# A nanobody against a copper(I)-binding protein

The target is a copper(I)-binding protein from Betaproteobacteria.

Target sequence: MKKNHFLTAIALALAASASTVHAHDDAYLDTQKAPHGGQLRMAGLYHLELVLDKSSPVIADKSVLVYVTDHAGQKISTANATGSATILAAKAKATVALVPDGDNRLKGVGRFASTPDMKVVITLTAKGQPPETARFTPLATMQDEHMDHSKH

Starting nanobody (VHH), numbered sequentially: QVQLQESGGGLVQPGGSLRLSCAASGFTFSDYYMSWVRQAPGEGREWVSRINTDGLPLYYADSVKGRFTIARDNVKNTLYLLMDSLKSDDTAVYYCAREAFDRLYGLFTEYWGQGTQVTVSS

Modelled complex:
Amino acid sequence: MKKNHFLTAIALALAASASTVHAHDDAYLDTQKAPHGGQLRMAGLYHLELVLDKSSPVIADKSVLVYVTDHAGQKISTANATGSATILAAKAKATVALVPDGDNRLKGVGRFASTPDMKVVITLTAKGQPPETARFTPLATMQDEHMDHSKH
Amino acid sequence: QVQLQESGGGLVQPGGSLRLSCAASGFTFSDYYMSWVRQAPGEGREWVSRINTDGLPLYYADSVKGRFTIARDNVKNTLYLLMDSLKSDDTAVYYCAREAFDRLYGLFTEYWGQGTQVTVSS
Repeated sequence: MKKNHFLTAIALALAASASTVHAHDDAYLDTQKAPHGGQLRMAGLYHLELVLDKSSPVIADKSVLVYVTDHAGQKISTANATGSATILAAKAKATVALVPDGDNRLKGVGRFASTPDMKVVITLTAKGQPPETARFTPLATMQDEHMDHSKH
Repeated sequence: QVQLQESGGGLVQPGGSLRLSCAASGFTFSDYYMSWVRQAPGEGREWVSRINTDGLPLYYADSVKGRFTIARDNVKNTLYLLMDSLKSDDTAVYYCAREAFDRLYGLFTEYWGQGTQVTVSS
């Protein structure tokens, strides 16, 4: 069992991979069914679900919804929270203020396009807490549903 | 074009109740957050309560919590404020207000009604 010392060295590599747990957390969250059909991401102690129109590439005024839960999926009230969304799409940047919309939801209205390469950064600030940030790619997984076939 | 018409104010004794109404026209009422705002003589405006498009209350001032209830009827295009256990400090003009989203600052009040006077006098 002396070779187990080299397995201990592998455990040190696992300690380094603890810093990559967040990347695995995103992949894990993408396997989960989002309650509102959006994309789930971690932001500190929260899970955030981003919901926006995914189907329209036209620049227009559109709603941005964010639902807030803990890591066990329990709702967290947004009554004392604010947020912002930064949307990068179609070579443009839009900033959208997010305000409480009741229950565990934040809402804002911004002017943006929904494009396959869009990126969204949500910052959530609860009263008396430091800001927490999550990065979203809401359209990145829409075409990668691997249904097997059925192979062709 | 946008019109907000408040009614239901009046003189009431301490501990009494009133129901304020705000009739809305000239816009799609159900698309907008709504608020009640009051202004006592010589004072600034105070946001009393806010309600979202689905009829969920979002805010009550600490001074009215447990005594006032905001509600809306999206079929009748009417906003309500049910006021119970009224105190002399509730004496003010009460305004119905339509909120709009600002991309940078969140919500701001875009339109106001003419107001209805509430006077609580012993």

Every structure and binding outcome described here comes from computation rather than experiment.

## The CDR3 and CDR2 loops

If the starting binder, the first template, receives Phe101Ser in CDR3, it is predicted to bind less strongly. Neither molecule can be placed reliably on the target, so no contact explains the cost of trading an aromatic ring for a small hydroxyl side chain. The template keeps Phe101.

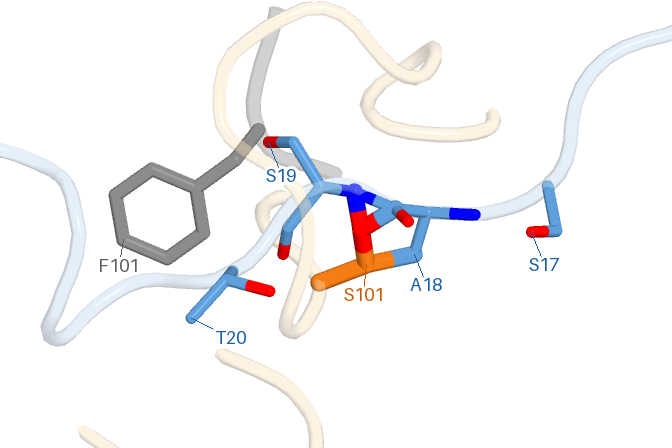
Phe101Ser, with the old binder laid onto the new pose, showing the old side chain in gray, the new one in orange and target Ser17, Ala18, Ser19 and Thr20 in blue. Here and below, any dashes link polar atoms that lie close in one sampled model; the text goes by what most predictions agree on, which may be fewer bonds.

Leu56Glu, in CDR2, is evaluated next, and the computed verdict is unfavorable. A negative charge replaces a hydrophobic side chain, but the binding geometry is uncertain both before and after, and the cause remains open. The template is unchanged.

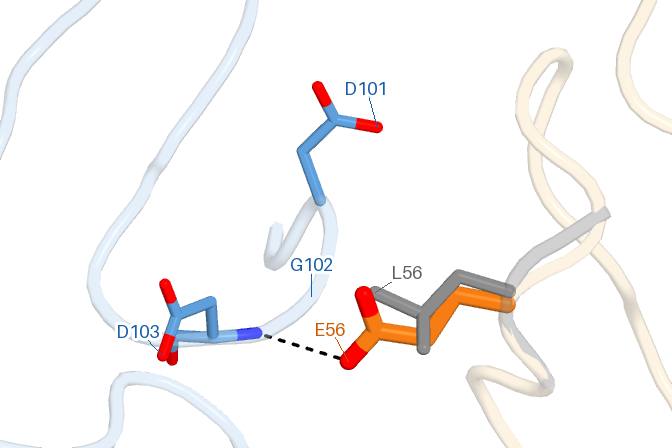
Leu56Glu, shown with target Asp101, Gly102 and Asp103.

The CDR3 variant Arg103Pro/Tyr105Arg is modelled as a far better binder than the template. A defined complex now appears, in which binder Pro103 makes a main-chain hydrogen bond with the backbone of target Ala97 and rests against target Gly110. Binder Arg105 only grazes target Ala97.

Proline has no amide hydrogen, so it takes part in this bond through its carbonyl. Its ring restricts the backbone and may hold CDR3 in a shape that suits the target strand. The contacts point toward the proline, although the two mutations are not tested separately. This variant becomes the template.

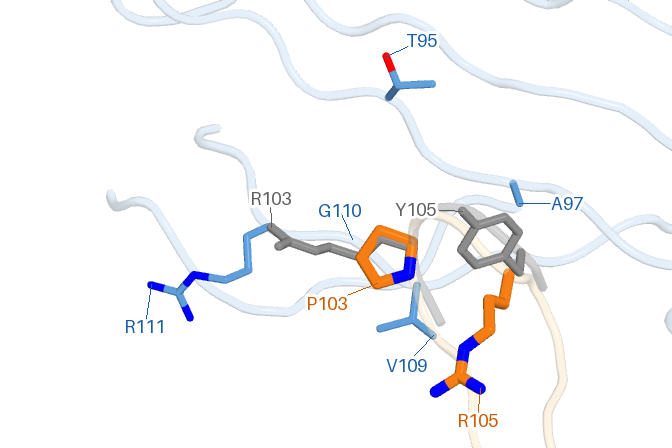
Arg103Pro/Tyr105Arg, shown with target Thr95, Ala97, Val109, Gly110 and Arg111.

## The target surface from Ala97 to Gly110

Given Pro103Tyr/Leu107Trp, the variant is expected to fall far short of the template. These CDR3 mutations replace both the proline beside target Ala97 and the leucine that lies against target Val99, and the complex loses its definition. Large aromatic rings may crowd the strand, or the loop may lose its shape without proline. Neither mutation is kept.

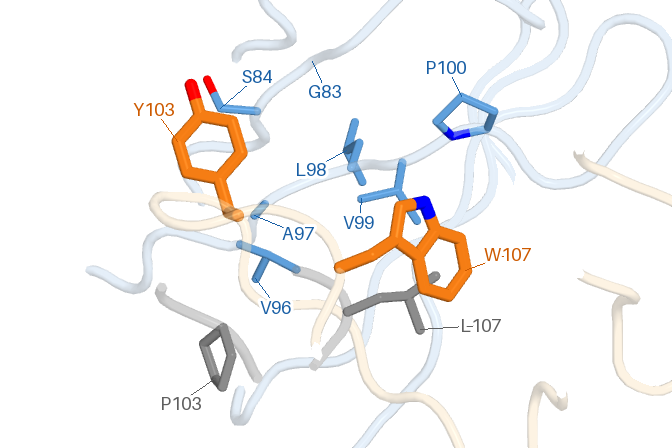
Pro103Tyr/Leu107Trp laid onto the template's pose, with target residues including Val96, Ala97, Leu98 and Val99.

In the mutant Leu58Ile/Pro103Thr, predicted binding is greatly diminished. The template's Leu58, in CDR2, leans on target Asp101 while its Pro103 meets target Ala97 and Gly110, whereas the variant has no dependable placement. Both new residues branch at the beta carbon, which could disturb packing or backbone shape in either loop. The template stands.

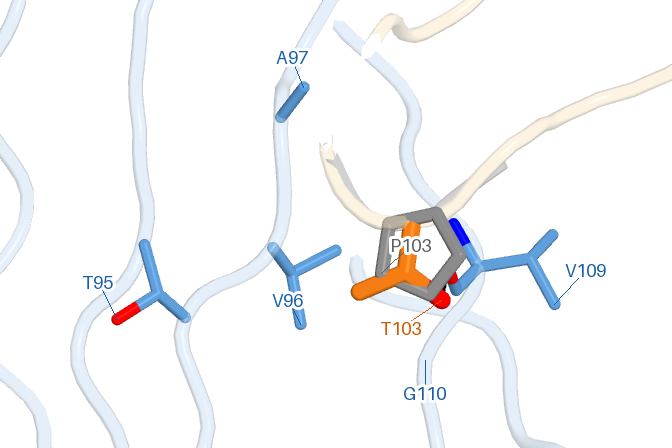
Pro103Thr, shown with target Thr95, Val96, Ala97, Val109 and Gly110.

If the binder carries Asn52Gln/Phe101Glu, it is predicted to bind much less strongly. In the template, Asn52 of CDR2 hydrogen-bonds to the backbone and side chain of target Asp101, and binder Phe101 lies across target Val99, Lys107, Gly108 and Val109. No convincing complex is found for the variant, which is set aside. Glutamine's extra methylene may push the amide out of register, and glutamate is probably a poor match for a patch flanked by valines.

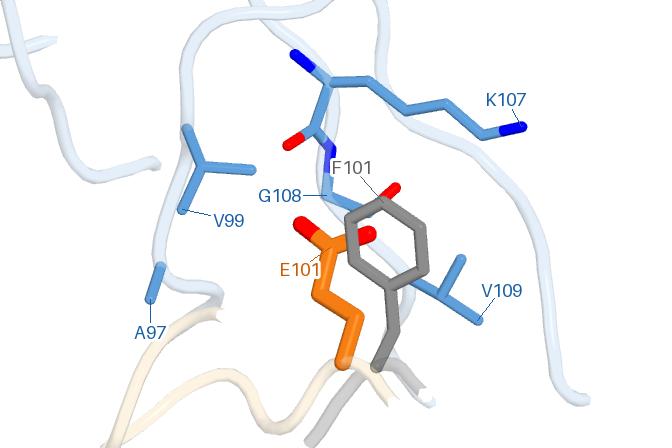
Phe101Glu laid onto the template's pose, with target Ala97, Val99, Lys107, Gly108 and Val109.

Asn52Trp/Phe101Ile is evaluated at the same positions, and the prediction is strongly unfavorable. The hydrogen bonds to target Asp101 and the aromatic packing again give way to an uncertain geometry. Tryptophan cannot mimic a compact amide, and isoleucine, though hydrophobic, lacks a flat face to lay over target Gly108. Either change could account for the loss, and neither is retained.

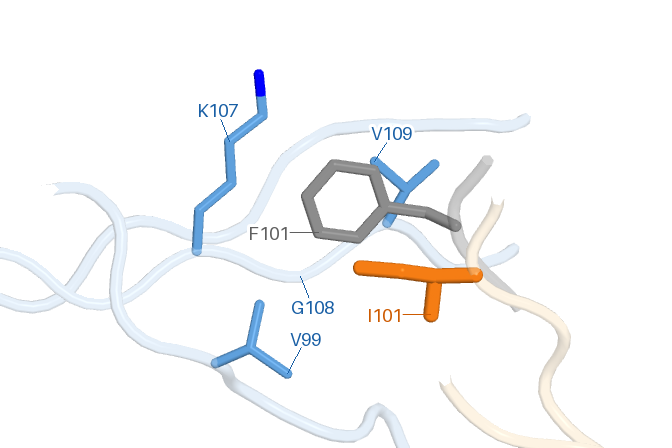
Phe101Ile laid onto the template's pose, with target Val99, Lys107, Gly108 and Val109.

The Pro103Leu variant is computed to be a far worse binder than the template. This single mutation isolates the proline, and it is enough to leave the complex unresolved. Leucine has a carbonyl to offer target Ala97 and a nonpolar side chain to offer target Gly110, so the missing ingredient is probably proline's compact, constrained ring. The template keeps Pro103.

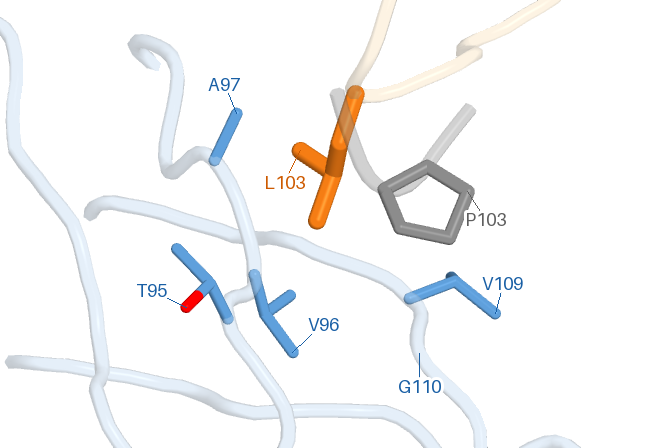
Pro103Leu laid onto the template's pose, with target Thr95, Val96, Ala97, Val109 and Gly110.

## Along CDR3 and across to CDR1

Given Glu110Asp, the variant is expected to surpass the template. Neither acid at this CDR3 position keeps a lasting contact with the target, so the contacts do not explain the gain. The shorter side chain retains the charge and might act indirectly through the loop's conformation. The variant becomes the template.

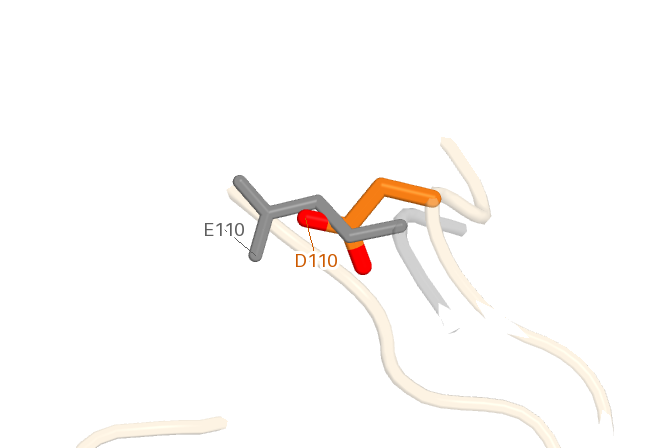
Glu110Asp, with no target residue near enough to be drawn.

In the mutant Tyr33Asn/Pro103Met, modelled binding is sharply diminished. The template's Tyr33, in CDR1, hydrogen-bonds to target Asp101, and its Pro103 still bonds to the backbone of target Ala97. The variant cannot be positioned with confidence and is dropped. Asparagine may be too short to stand in for tyrosine, but the earlier leucine result suggests that losing proline could suffice.

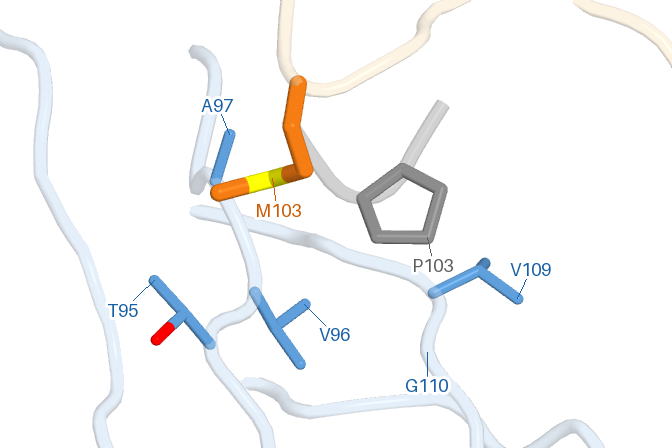
Pro103Met laid onto the template's pose, with target Thr95, Val96, Ala97, Val109 and Gly110.

If the binder receives Leu104Thr/Phe108Thr in CDR3, it is predicted to bind more strongly. Binder residue 104 only brushes target Ala97 before and after, and binder residue 108 has no persistent target partner in either form. The nanobody shifts on the target, and its Phe101 loses contact with target Val99.

No new contact at the mutated positions accounts for the gain. Smaller, more polar side chains may let the loop settle differently, but the share of each mutation is unknown. Both pass into the template.

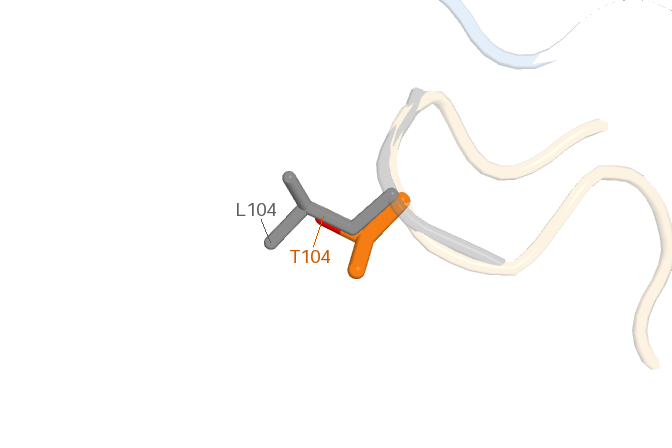
Leu104Thr, with the old binder laid onto the new pose and no target residue near enough to be drawn.

## Around target Val99, Asp101 and Gly102

Leu56Thr/Leu107Asn is evaluated on this template, and the computed effect is strongly unfavorable. Binder Leu56 sits against target Gly102 and binder Leu107 against target Val99, whereas the variant has no well-defined binding mode. Shorter, polar side chains would plausibly cover these surfaces less well, though the pair does not reveal which matters more. Both leucines stay.

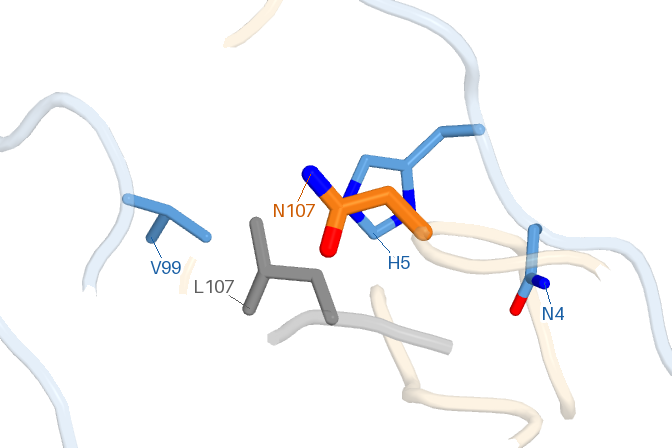
Leu107Asn laid onto the template's pose, with target Asn4, His5 and Val99.

The Asn52Arg variant is predicted to be a much poorer binder than the template. Arginine might seem a natural partner for target Asp101, yet no reliable complex emerges. The template's asparagine engages both the backbone and the carboxylate of that residue, an arrangement that probably needs a short side chain. Glutamine and tryptophan, the other replacements tried here, are also larger and fit this reading. The binder keeps Asn52.

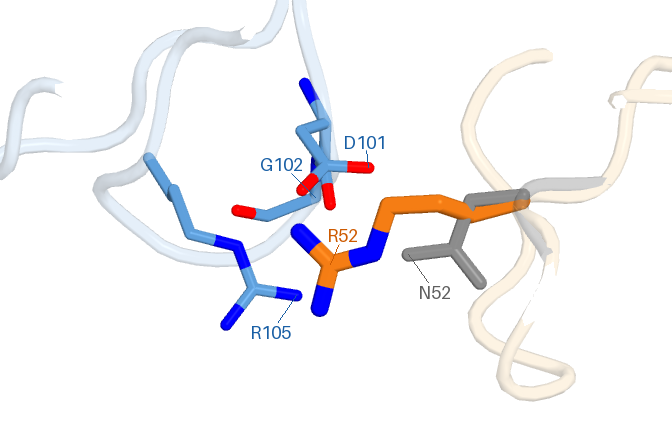
Asn52Arg laid onto the template's pose, with target Asp101, Gly102 and Arg105.

Given Phe101Trp/Asp110Val, the variant is expected to fall far below the template. Before mutation, binder Phe101 covers target Lys107, Gly108 and Val109, and binder Asp110 has no stable contact with the target. Afterward the whole placement is uncertain. The indole may be too large for the patch, but position 110 has already influenced the prediction without a direct contact, so valine could also be responsible. Neither is adopted.

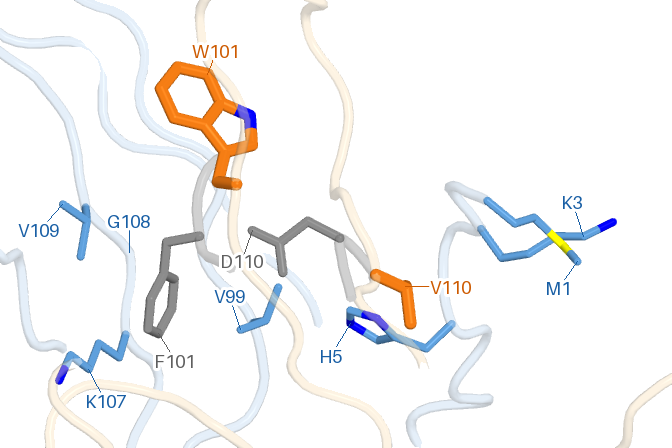
Phe101Trp/Asp110Val laid onto the template's pose, with target residues including Val99, Lys107, Gly108 and Val109.

In the mutant Arg50Thr/Leu107Ser, computed binding is greatly reduced. Binder Arg50, in CDR2, holds no sustained contact with the target, while binder Leu107 covers target Val99. The variant yields no trustworthy geometry and is not carried forward. As with asparagine, a small polar residue at position 107 may forfeit hydrophobic packing, although an indirect role for the arginine cannot be excluded.

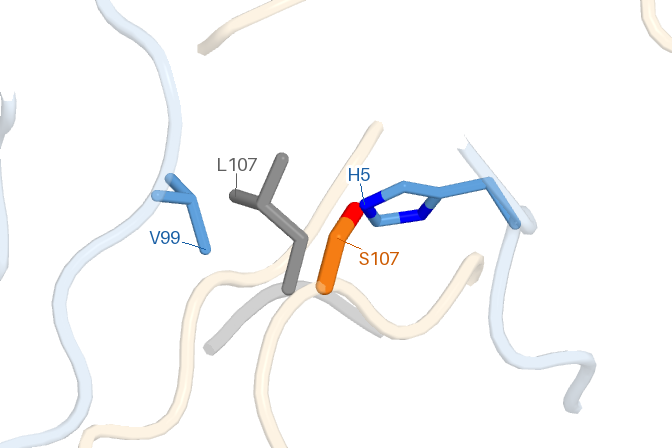
Leu107Ser laid onto the template's pose, with target His5 and Val99.

If the binder takes Tyr33Trp, it is predicted to bind far less strongly. In this template, Tyr33 hydrogen-bonds to the backbone of target Pro100 and to target Asp101, against which it also packs. With tryptophan, the complex is no longer defined. Aromatic character alone seems insufficient, since the bulkier indole lacks the hydroxyl and presents its donor at a different place. The template keeps Tyr33.

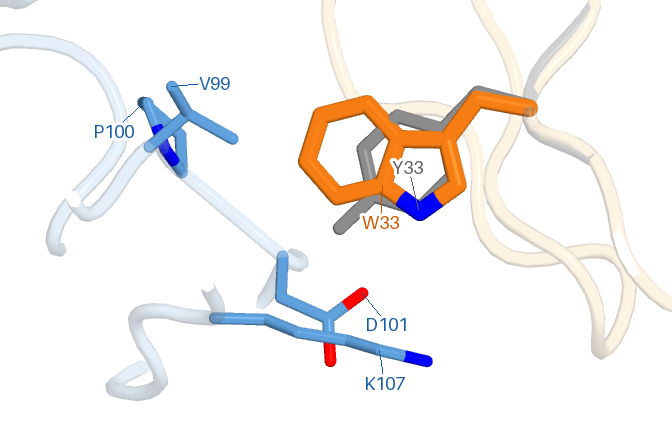
Tyr33Trp laid onto the template's pose, with target Val99, Pro100, Asp101 and Lys107.

## The whole interface

The best design of the series carries Arg103Pro/Leu104Thr/Tyr105Arg/Phe108Thr/Glu110Asp. It is predicted to bind far better than the starting nanobody, and its interface is modelled with moderate confidence.

Final sequence: QVQLQESGGGLVQPGGSLRLSCAASGFTFSDYYMSWVRQAPGEGREWVSRINTDGLPLYYADSVKGRFTIARDNVKNTLYLLMDSLKSDDTAVYYCAREAFDPTRGLTTDYWGQGTQVTVSS

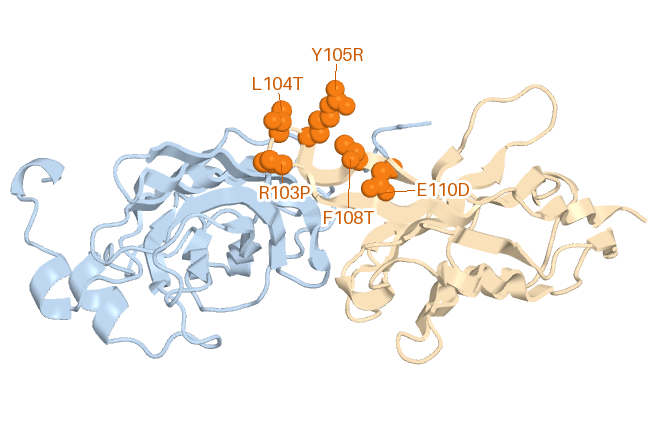
The final complex, with the target in pale blue, the binder in pale orange and the side chains that differ from the start as orange spheres.

The predictions favor a binder that meets the target's strands with a constrained CDR3 and surrounds target Asp101 with well-placed hydrogen-bonding groups. Single mutations support proline at binder position 103, beside the backbone of target Ala97, and a short asparagine amide at 52 and a tyrosine at 33, both engaging target Asp101.

Nonpolar packing completes the modelled interface. The favored binder residues are Phe101 over target Lys107 to Val109, Leu56 on target Gly102, Leu58 on target Asp101 and Leu107 on target Val99, although the last two leucines are tested only in paired mutations. Binder Asp54 forms a salt bridge with target Arg105, but its contribution is untested. Away from the main contacts, the predictions prefer aspartate to glutamate at binder position 110 and favor the threonine pair at 104 and 108.

They disfavor replacing the proline, enlarging the binder side chains at 33 or 52, and making the packing residues polar or charged. On this surface, size and geometry appear to count for more than added bulk or a complementary charge alone.